The target was rifampin ADP-ribosyl transferase: MSEILDAGPFFHGTKAALRVGDLLTPGFPSNYRPEILMNHVYFTSRLDGAGLAAEIIPGDGPPRVYEVEPTGEFEDDPNVTDKKFPGNPTRSFRSAAPLRIVAERDDWTRLTPEALETWRRRLTEMRDENAEIIN

The starting design was a 68-residue minibinder: SKLYKELVEEIRQAFIGDERMFQFFKGIFKELFKQMVDAGMTDEEIRKQHDIMLDGMVIIYREMALNQ

A model of the two together, with the target as the first chain:
Amino acid sequence: MSEILDAGPFFHGTKAALRVGDLLTPGFPSNYRPEILMNHVYFTSRLDGAGLAAEIIPGDGPPRVYEVEPTGEFEDDPNVTDKKFPGNPTRSFRSAAPLRIVAERDDWTRLTPEALETWRRRLTEMRDENAEIIN
Amino acid sequence: SKLYKELVEEIRQAFIGDERMFQFFKGIFKELFKQMVDAGMTDEEIRKQHDIMLDGMVIIYREMALNQ
């Protein structure tokens, strides 16, 4: 039995409409840099974190949070683990193997319309600036 | 306020070494904090929302860092 990784439940936030039994497979474009294909699928044990991620994805589609089950090995997300935060406080994980969709969850915290507008406006402004000045 | 300063400090610690991203996320949080205060949220409710927001900031940062 693994003693290092969370046992679940696990969640994935998206604007894609998926069905129970579907596989979420790596190789889809990044939400923010569509020219980049993601080599991993990402998930978290934090329900509300997955919800926020889904809501702020660019585009007008409705946000969705799915409960997922990894079909292969997975690891702590190396982009956020032991970097700016000690440990893995956001409980973010990734896998090179598909995630199975187990259920849709509705019991996550939503942004107010005003808060969502703030996020979307600010992210759009940053994207425009970064397109001109990238470090 | 004391709460605002404490929560901004948490954002600063999250993005140490990346002043540009810290200032960006601080700017978003400043607007959101005012909205929460204006809506009459308690300190406990604001703290809960901040924790969720910080999760989101880290996820966005990851997507940007992977593309750098």

The site had two parts. Binder helix 2 lay along a target helix that offered nonpolar Trp119, Leu123 and Met126 beside charged Arg121 and Arg122. Binder helix 3 reached target Ala53 and Ile56 and the loops bearing Tyr32, Asp77 and Phe85. All structures and effects on binding were computed rather than measured, with each outcome reflecting how a model rated the predicted interface. Each variant was compared with the baseline, the best design up to that point.

## Variant 1: Ile28→Val

Ile28→Val left predicted affinity about the same. Both side chains, in binder helix 2, rested against target Trp119 and Arg122, so the extra carbon of isoleucine appeared dispensable. The baseline kept Ile28.

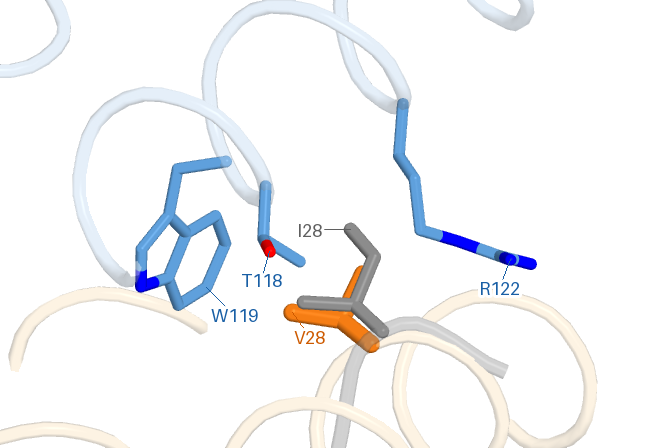
Ile28→Val beside target Trp119 and Arg122, with the old side chain gray, the new one orange and target residues blue. Only one of the repeated predictions is pictured each time, with dashes for its possible hydrogen bonds; a bond that most other predictions lack is treated as absent in the text.

## Variant 2: Phe24→His

Phe24→His was comparable by the score and was not kept. The smaller, more polar ring in helix 2 lost target Arg122 and Leu123, retained Met126 and hydrogen-bonded to Glu129. The polar gain may have offset the lost packing.

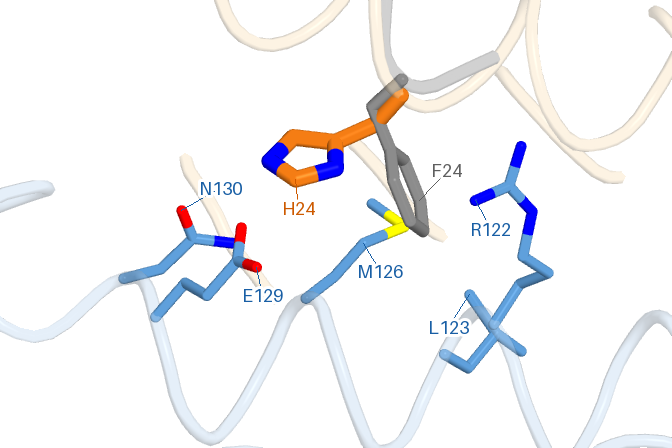
Phe24→His with target Arg122, Leu123, Met126 and Glu129.

## Variant 3: Gln49→Ile

With Gln49→Ile, the modelled interface held level. Glutamine in helix 3 only grazed target Thr109, and isoleucine found no lasting partner for its nonpolar surface. Gln49 stayed.

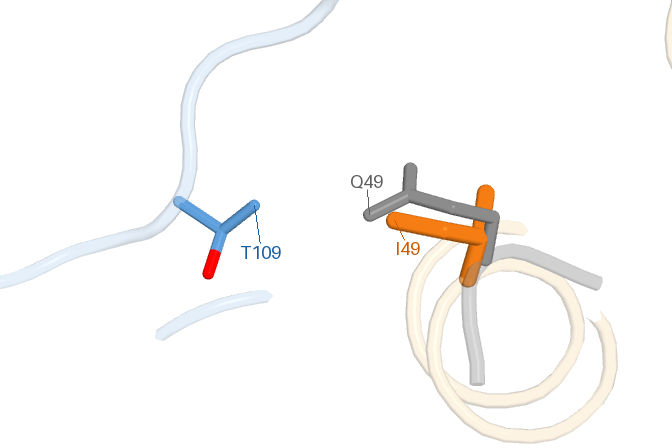
Gln49→Ile with target Thr109.

## Variant 4: Gly27→His

Gly27→His decreased predicted affinity and was dropped. The glycine backbone in helix 2 had hydrogen-bonded to target Arg122, which histidine merely brushed. A side chain here may have obstructed the arginine's approach.

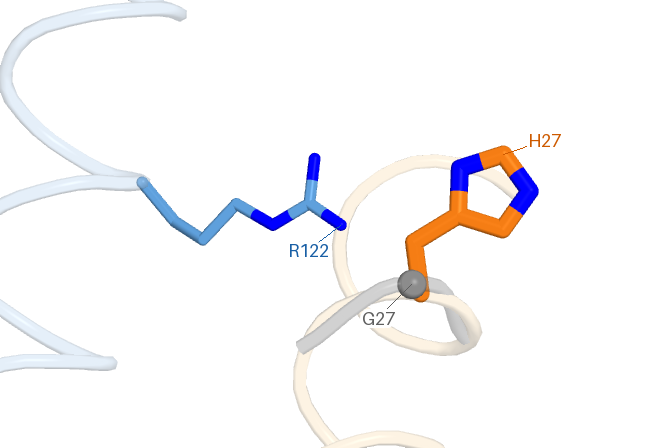
Gly27→His with target Arg122.

## Variant 5: Ile59→Phe

Ile59→Phe increased predicted affinity and entered the baseline. Isoleucine in helix 3 had reached only target Ala53, whereas phenylalanine also met Ile56 and Ile57, probably covering this hydrophobic patch more fully. Elsewhere, binder Gln68 gained backbone hydrogen bonds to target Asn39 and His40, while binder Met57 and Ile60 lost target Trp119.

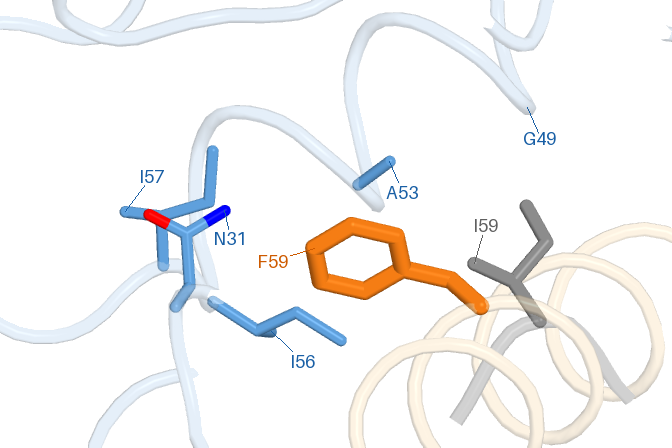
Ile59→Phe with target Ala53, Ile56 and Ile57.

## Variant 6: Tyr61→Glu

The modelled interface deteriorated with Tyr61→Glu, so tyrosine remained in helix 3. Its hydrogen bond to target Lys84 became a salt bridge, but the binder shifted and its Phe59 lost target Ile56. An added charge pair apparently did not repay the altered packing.

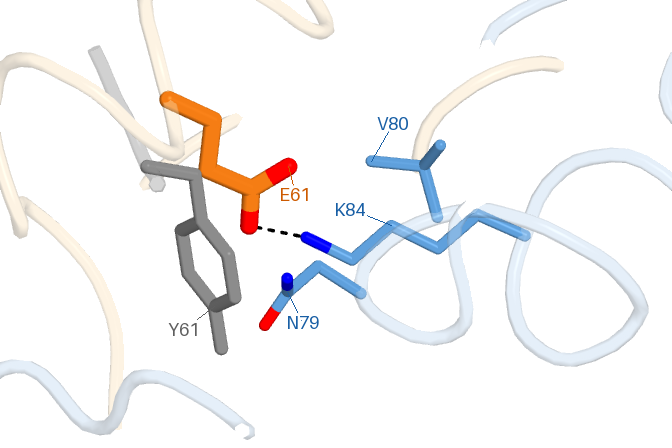
Tyr61→Glu with target Asn79, Val80 and Lys84.

## Variant 7: Met21→Tyr

Met21→Tyr made little difference to predicted affinity and was not adopted. Methionine in helix 2 had leaned on target Met126, which tyrosine scarcely reached, suggesting that this contact contributed little.

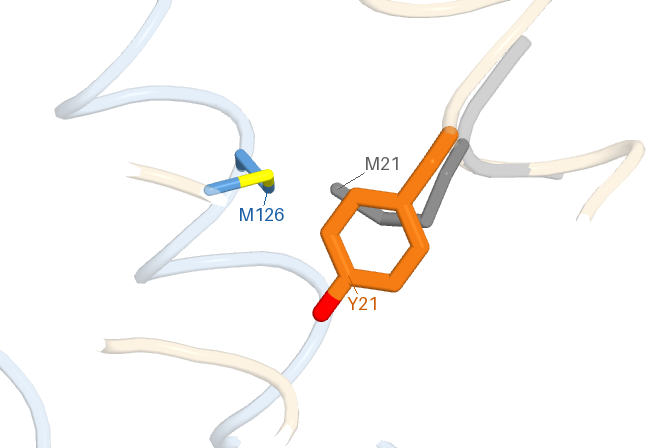
Met21→Tyr with target Met126.

## Variant 8: Arg20→Phe + Glu31→Asp + Ile52→His

Arg20→Phe + Glu31→Asp + Ile52→His was far inferior by the score and was discarded. In helix 2, Phe20 gained target Met126, while the shorter Asp31 formed salt bridges with target Arg121 and Arg122 but lost Thr118. In helix 3, His52 traded target Leu52 for Thr109. The binder also moved, separating its Phe59 from target Ile56. Lost nonpolar packing may have mattered, but no single mutation could be blamed.

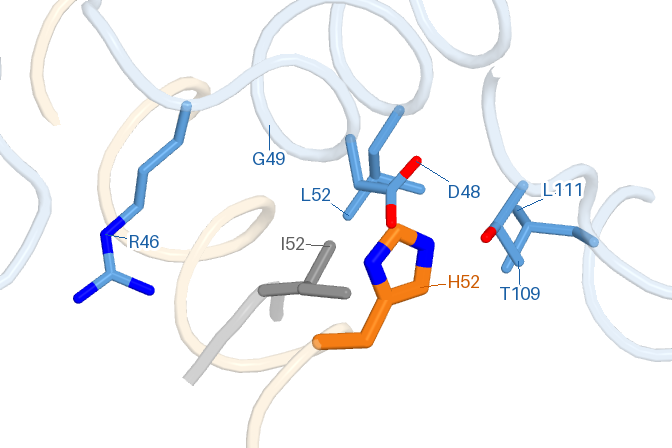
Ile52→His with target Asp48, Leu52 and Thr109.

## Variant 9: Gln35→Phe

Predicted affinity decreased sharply with Gln35→Phe. Glutamine in helix 2 had hydrogen-bonded to target Thr118 and the backbone of Ala115. Phenylalanine, lacking polar atoms in its side chain, kept only the contact with target Glu114, and binder Gln68 also lost its bonds to target Asn39 and His40. The amide probably anchored this part of the helix, and Gln35 was retained.

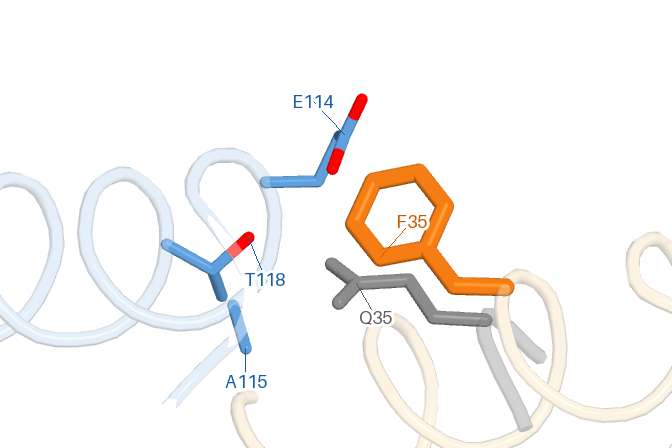
Gln35→Phe with target Glu114, Ala115 and Thr118.

## Variant 10: Arg20→Tyr + Glu63→Asp + Asn67→Gln

Arg20→Tyr + Glu63→Asp + Asn67→Gln was inferior by the score and was set aside. Tyr20 gained target Met126, but the shorter Asp63 in helix 3 lost the side-chain hydrogen bond to target Ser30. In the binder's tail, Gln67 gave up backbone bonds to target Tyr42 and Asn79. These polar losses may have outweighed the gain, although binder Phe59 also lost target Ile56.

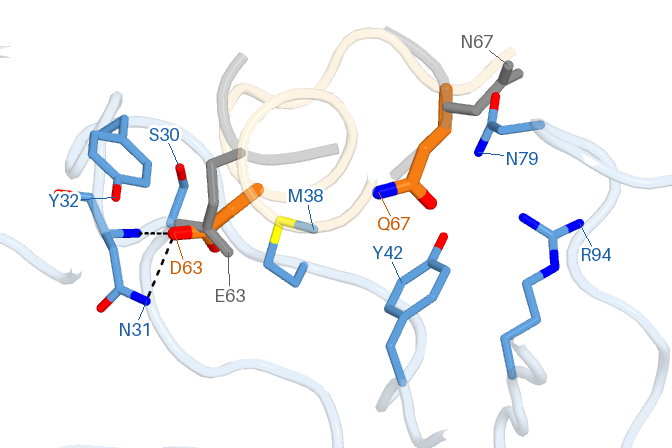
Glu63→Asp + Asn67→Gln with target Ser30, Asn31, Tyr42 and Asn79.

## Variant 11: Met53→Tyr

The modelled interface improved with Met53→Tyr, which was carried forward. Both residues lay against target Trp119 from helix 3, and an aromatic ring may have matched the flat indole better than flexible methionine did. The backbone of binder Asn67 also gained a hydrogen bond to target Arg94.

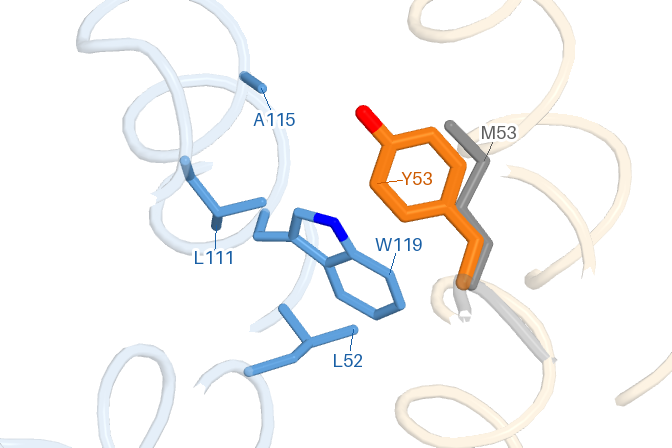
Met53→Tyr with target Leu52, Leu111, Ala115 and Trp119.

## Variant 12: Ile60→Val + Arg62→Lys + Asn67→Gln

Ile60→Val + Arg62→Lys + Asn67→Gln decreased predicted affinity, and the baseline stood. In helix 3, the smaller Val60 lost target Ile56 and Met126, while Lys62 preserved the salt bridge to target Asp77. Gln67 bonded only to target Asn79, where the asparagine backbone had also engaged Tyr42 and Arg94. Thinner packing and a looser tail were both plausible causes.

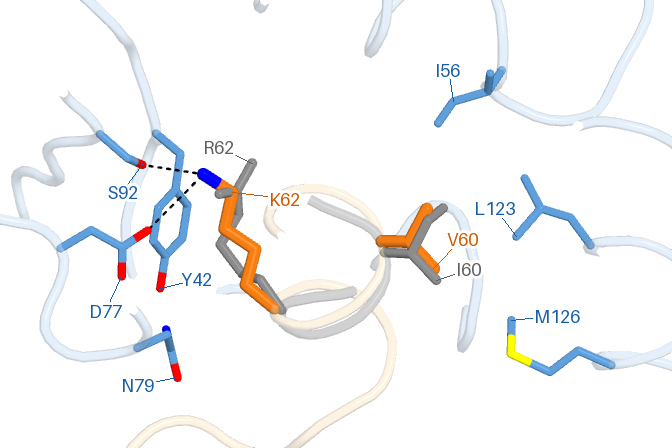
Ile60→Val + Arg62→Lys with target Ile56, Asp77, Leu123 and Met126.

## Variant 13: Leu66→Gly

Leu66→Gly was roughly equivalent by the score and was not taken up. Leucine in the tail had no persistent target partner, so there was little packing to lose. Glycine only skimmed target Ile36.

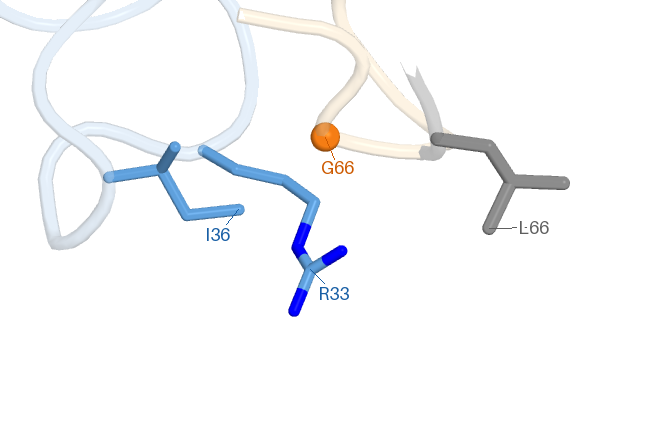
Leu66→Gly with target Arg33 and Ile36.

## Variant 14: Glu31→Gln + Phe59→Trp + Ile60→Met

With Glu31→Gln + Phe59→Trp + Ile60→Met, the modelled interface deteriorated greatly, and none was kept. Neutral Gln31 gave up the salt bridges to target Arg121 and Arg122. Trp59 held target Ala53 and gained Thr44 but lost Tyr32, Ile56 and Ile57, while Met60 exchanged target Tyr32 and Met126 for Trp119. Both the missing charge and an oversized ring may have contributed.

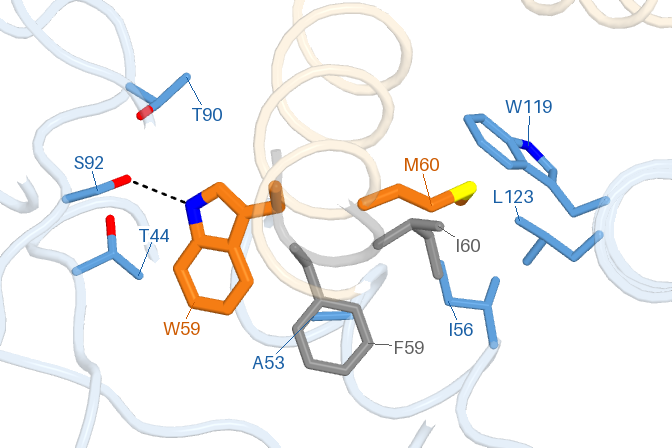
Phe59→Trp + Ile60→Met with target Thr44, Ala53, Ile56 and Trp119.

## Variant 15: Arg20→Tyr + Ala65→Lys + Leu66→Gly

Arg20→Tyr + Ala65→Lys + Leu66→Gly was superior by the score and became the baseline. Arg20 had hardly reached the target, whereas Tyr20 lay against target Met126 and hydrogen-bonded to Glu129, a pairing suited to a ring with a hydroxyl. Lys65 and Gly66 made only glancing contacts, but binder Asn67 switched from target Tyr42, Asn79 and Arg94 to Leu37, Met38 and Asn39. The tyrosine, the rearranged tail or both could have been responsible.

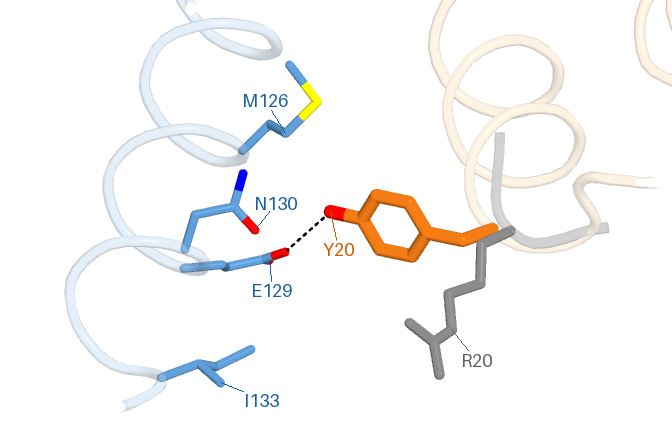
Arg20→Tyr with target Met126, Glu129 and Ile133.

## Variant 16: Leu32→Ile + Phe59→Ile + Arg62→Asn

Predicted affinity decreased with Leu32→Ile + Phe59→Ile + Arg62→Asn, which was rejected. Ile32 in helix 2 kept target Ala115, Thr118 and Trp119. Ile59 retained only target Ala53, and Asn62 replaced the salt bridge to target Asp77 with a hydrogen bond. Variant 5 suggested the missing ring as a cause, although it was not isolated here.

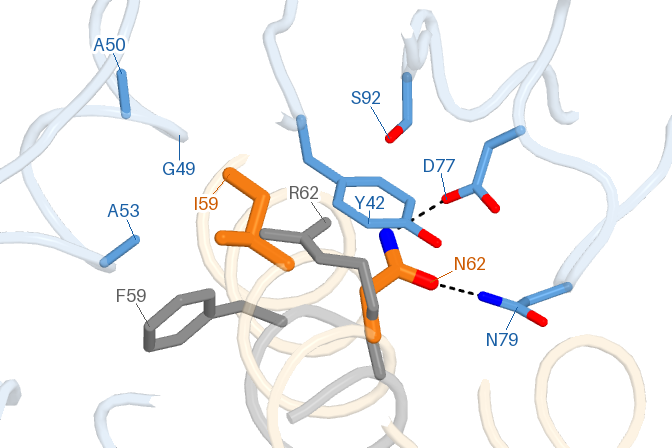
Phe59→Ile + Arg62→Asn with target Tyr42, Ala53, Asp77 and Asn79.

## Variant 17: Tyr20→Ile + Glu31→Tyr + Glu63→Ser

By the score, Tyr20→Ile + Glu31→Tyr + Glu63→Ser was inferior, leaving the baseline unchanged. Ile20 lost target Met126 and Glu129, Tyr31 lost the salt bridges to target Arg121 and Arg122, and the short Ser63 no longer bonded to target Asn31. Each mutation removed polar contacts, so the cost may have been shared.

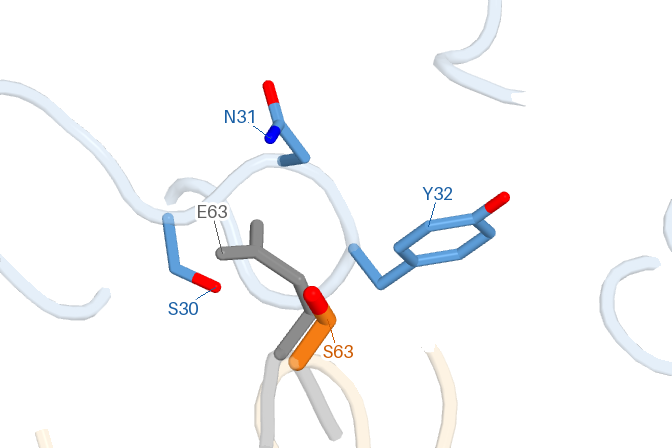
Glu63→Ser with target Ser30, Asn31 and Tyr32.

## Variant 18: Arg62→Lys

Arg62→Lys left the modelled interface about as favorable as before, and arginine stayed. Lysine touched target Tyr42 and Asn79 without forming the salt bridge to Asp77, suggesting that this charge pair was not essential.

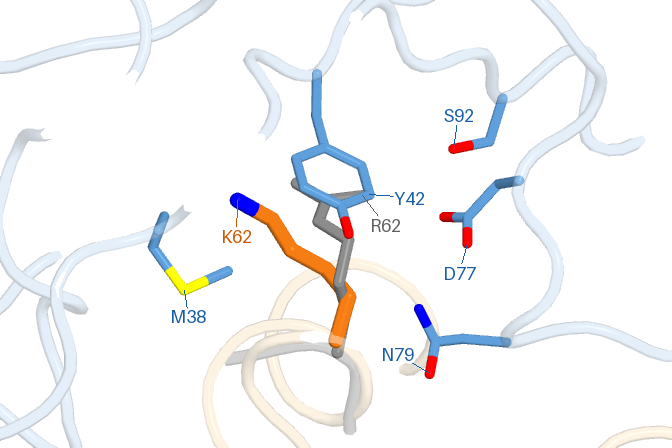
Arg62→Lys with target Tyr42, Asp77 and Asn79.

## Variant 19: Glu63→Tyr

Glu63→Tyr decreased predicted affinity and was not retained. The ring lay against target Ser30, Tyr32 and Met38 but lacked glutamate's side-chain hydrogen bonds to Ser30 and Asn31. Binder Asn67 also lost its bonds to target Leu37 and Asn39. This polar loop seemed better served by a carboxylate than by aromatic bulk.

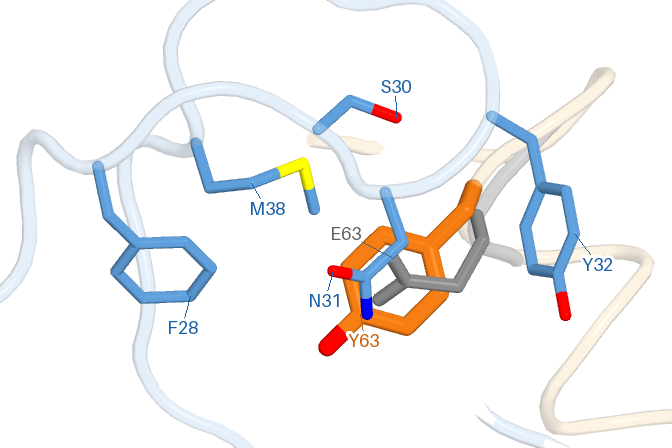
Glu63→Tyr with target Ser30, Asn31, Tyr32 and Met38.

## The overall design and its interface

Variant 15 was the best design, far superior to the start by the score. It carried Arg20→Tyr + Met53→Tyr + Ile59→Phe + Ala65→Lys + Leu66→Gly.

Its sequence was: SKLYKELVEEIRQAFIGDEYMFQFFKGIFKELFKQMVDAGMTDEEIRKQHDIYLDGMVFIYREMKGNQ

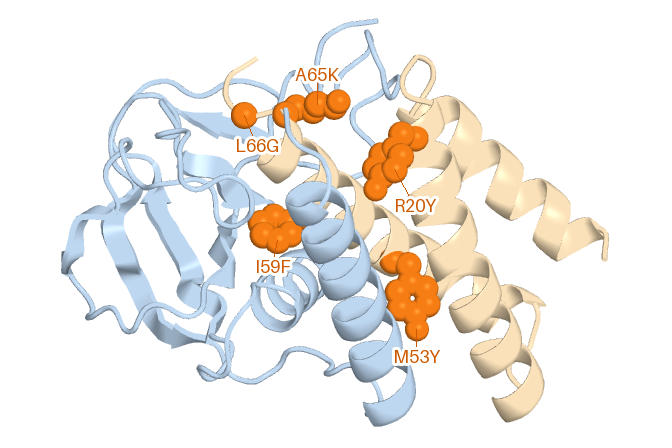
The final complex, with the target pale blue, the binder pale orange and side chains differing from the start as orange spheres.

The predictions favored aromatic side chains at two hydrophobic patches: binder Phe59 against target Ala53, Ile56 and Ile57, and binder Tyr53 against target Trp119. They favored hydrogen-bonding side chains at the polar edges: binder Gln35 at target Ala115 and Thr118, and binder Glu63 at target Ser30 and Asn31. Single mutations supported each of these choices.

Combined mutations gave less certain support to binder Glu31 beside the target arginines, binder Ile60 between target Ile56 and Leu123, and binder Tyr20 at target Met126 and Glu129. Binder positions 21, 24, 28, 49, 62 and 66 tolerated the single substitutions tried.

The predictions argued against histidine in place of Gly27, glutamate in place of Tyr61, and the rings tried at binder positions 35 and 63. They favored added bulk where it met hydrophobic target surface and left the polar anchors intact.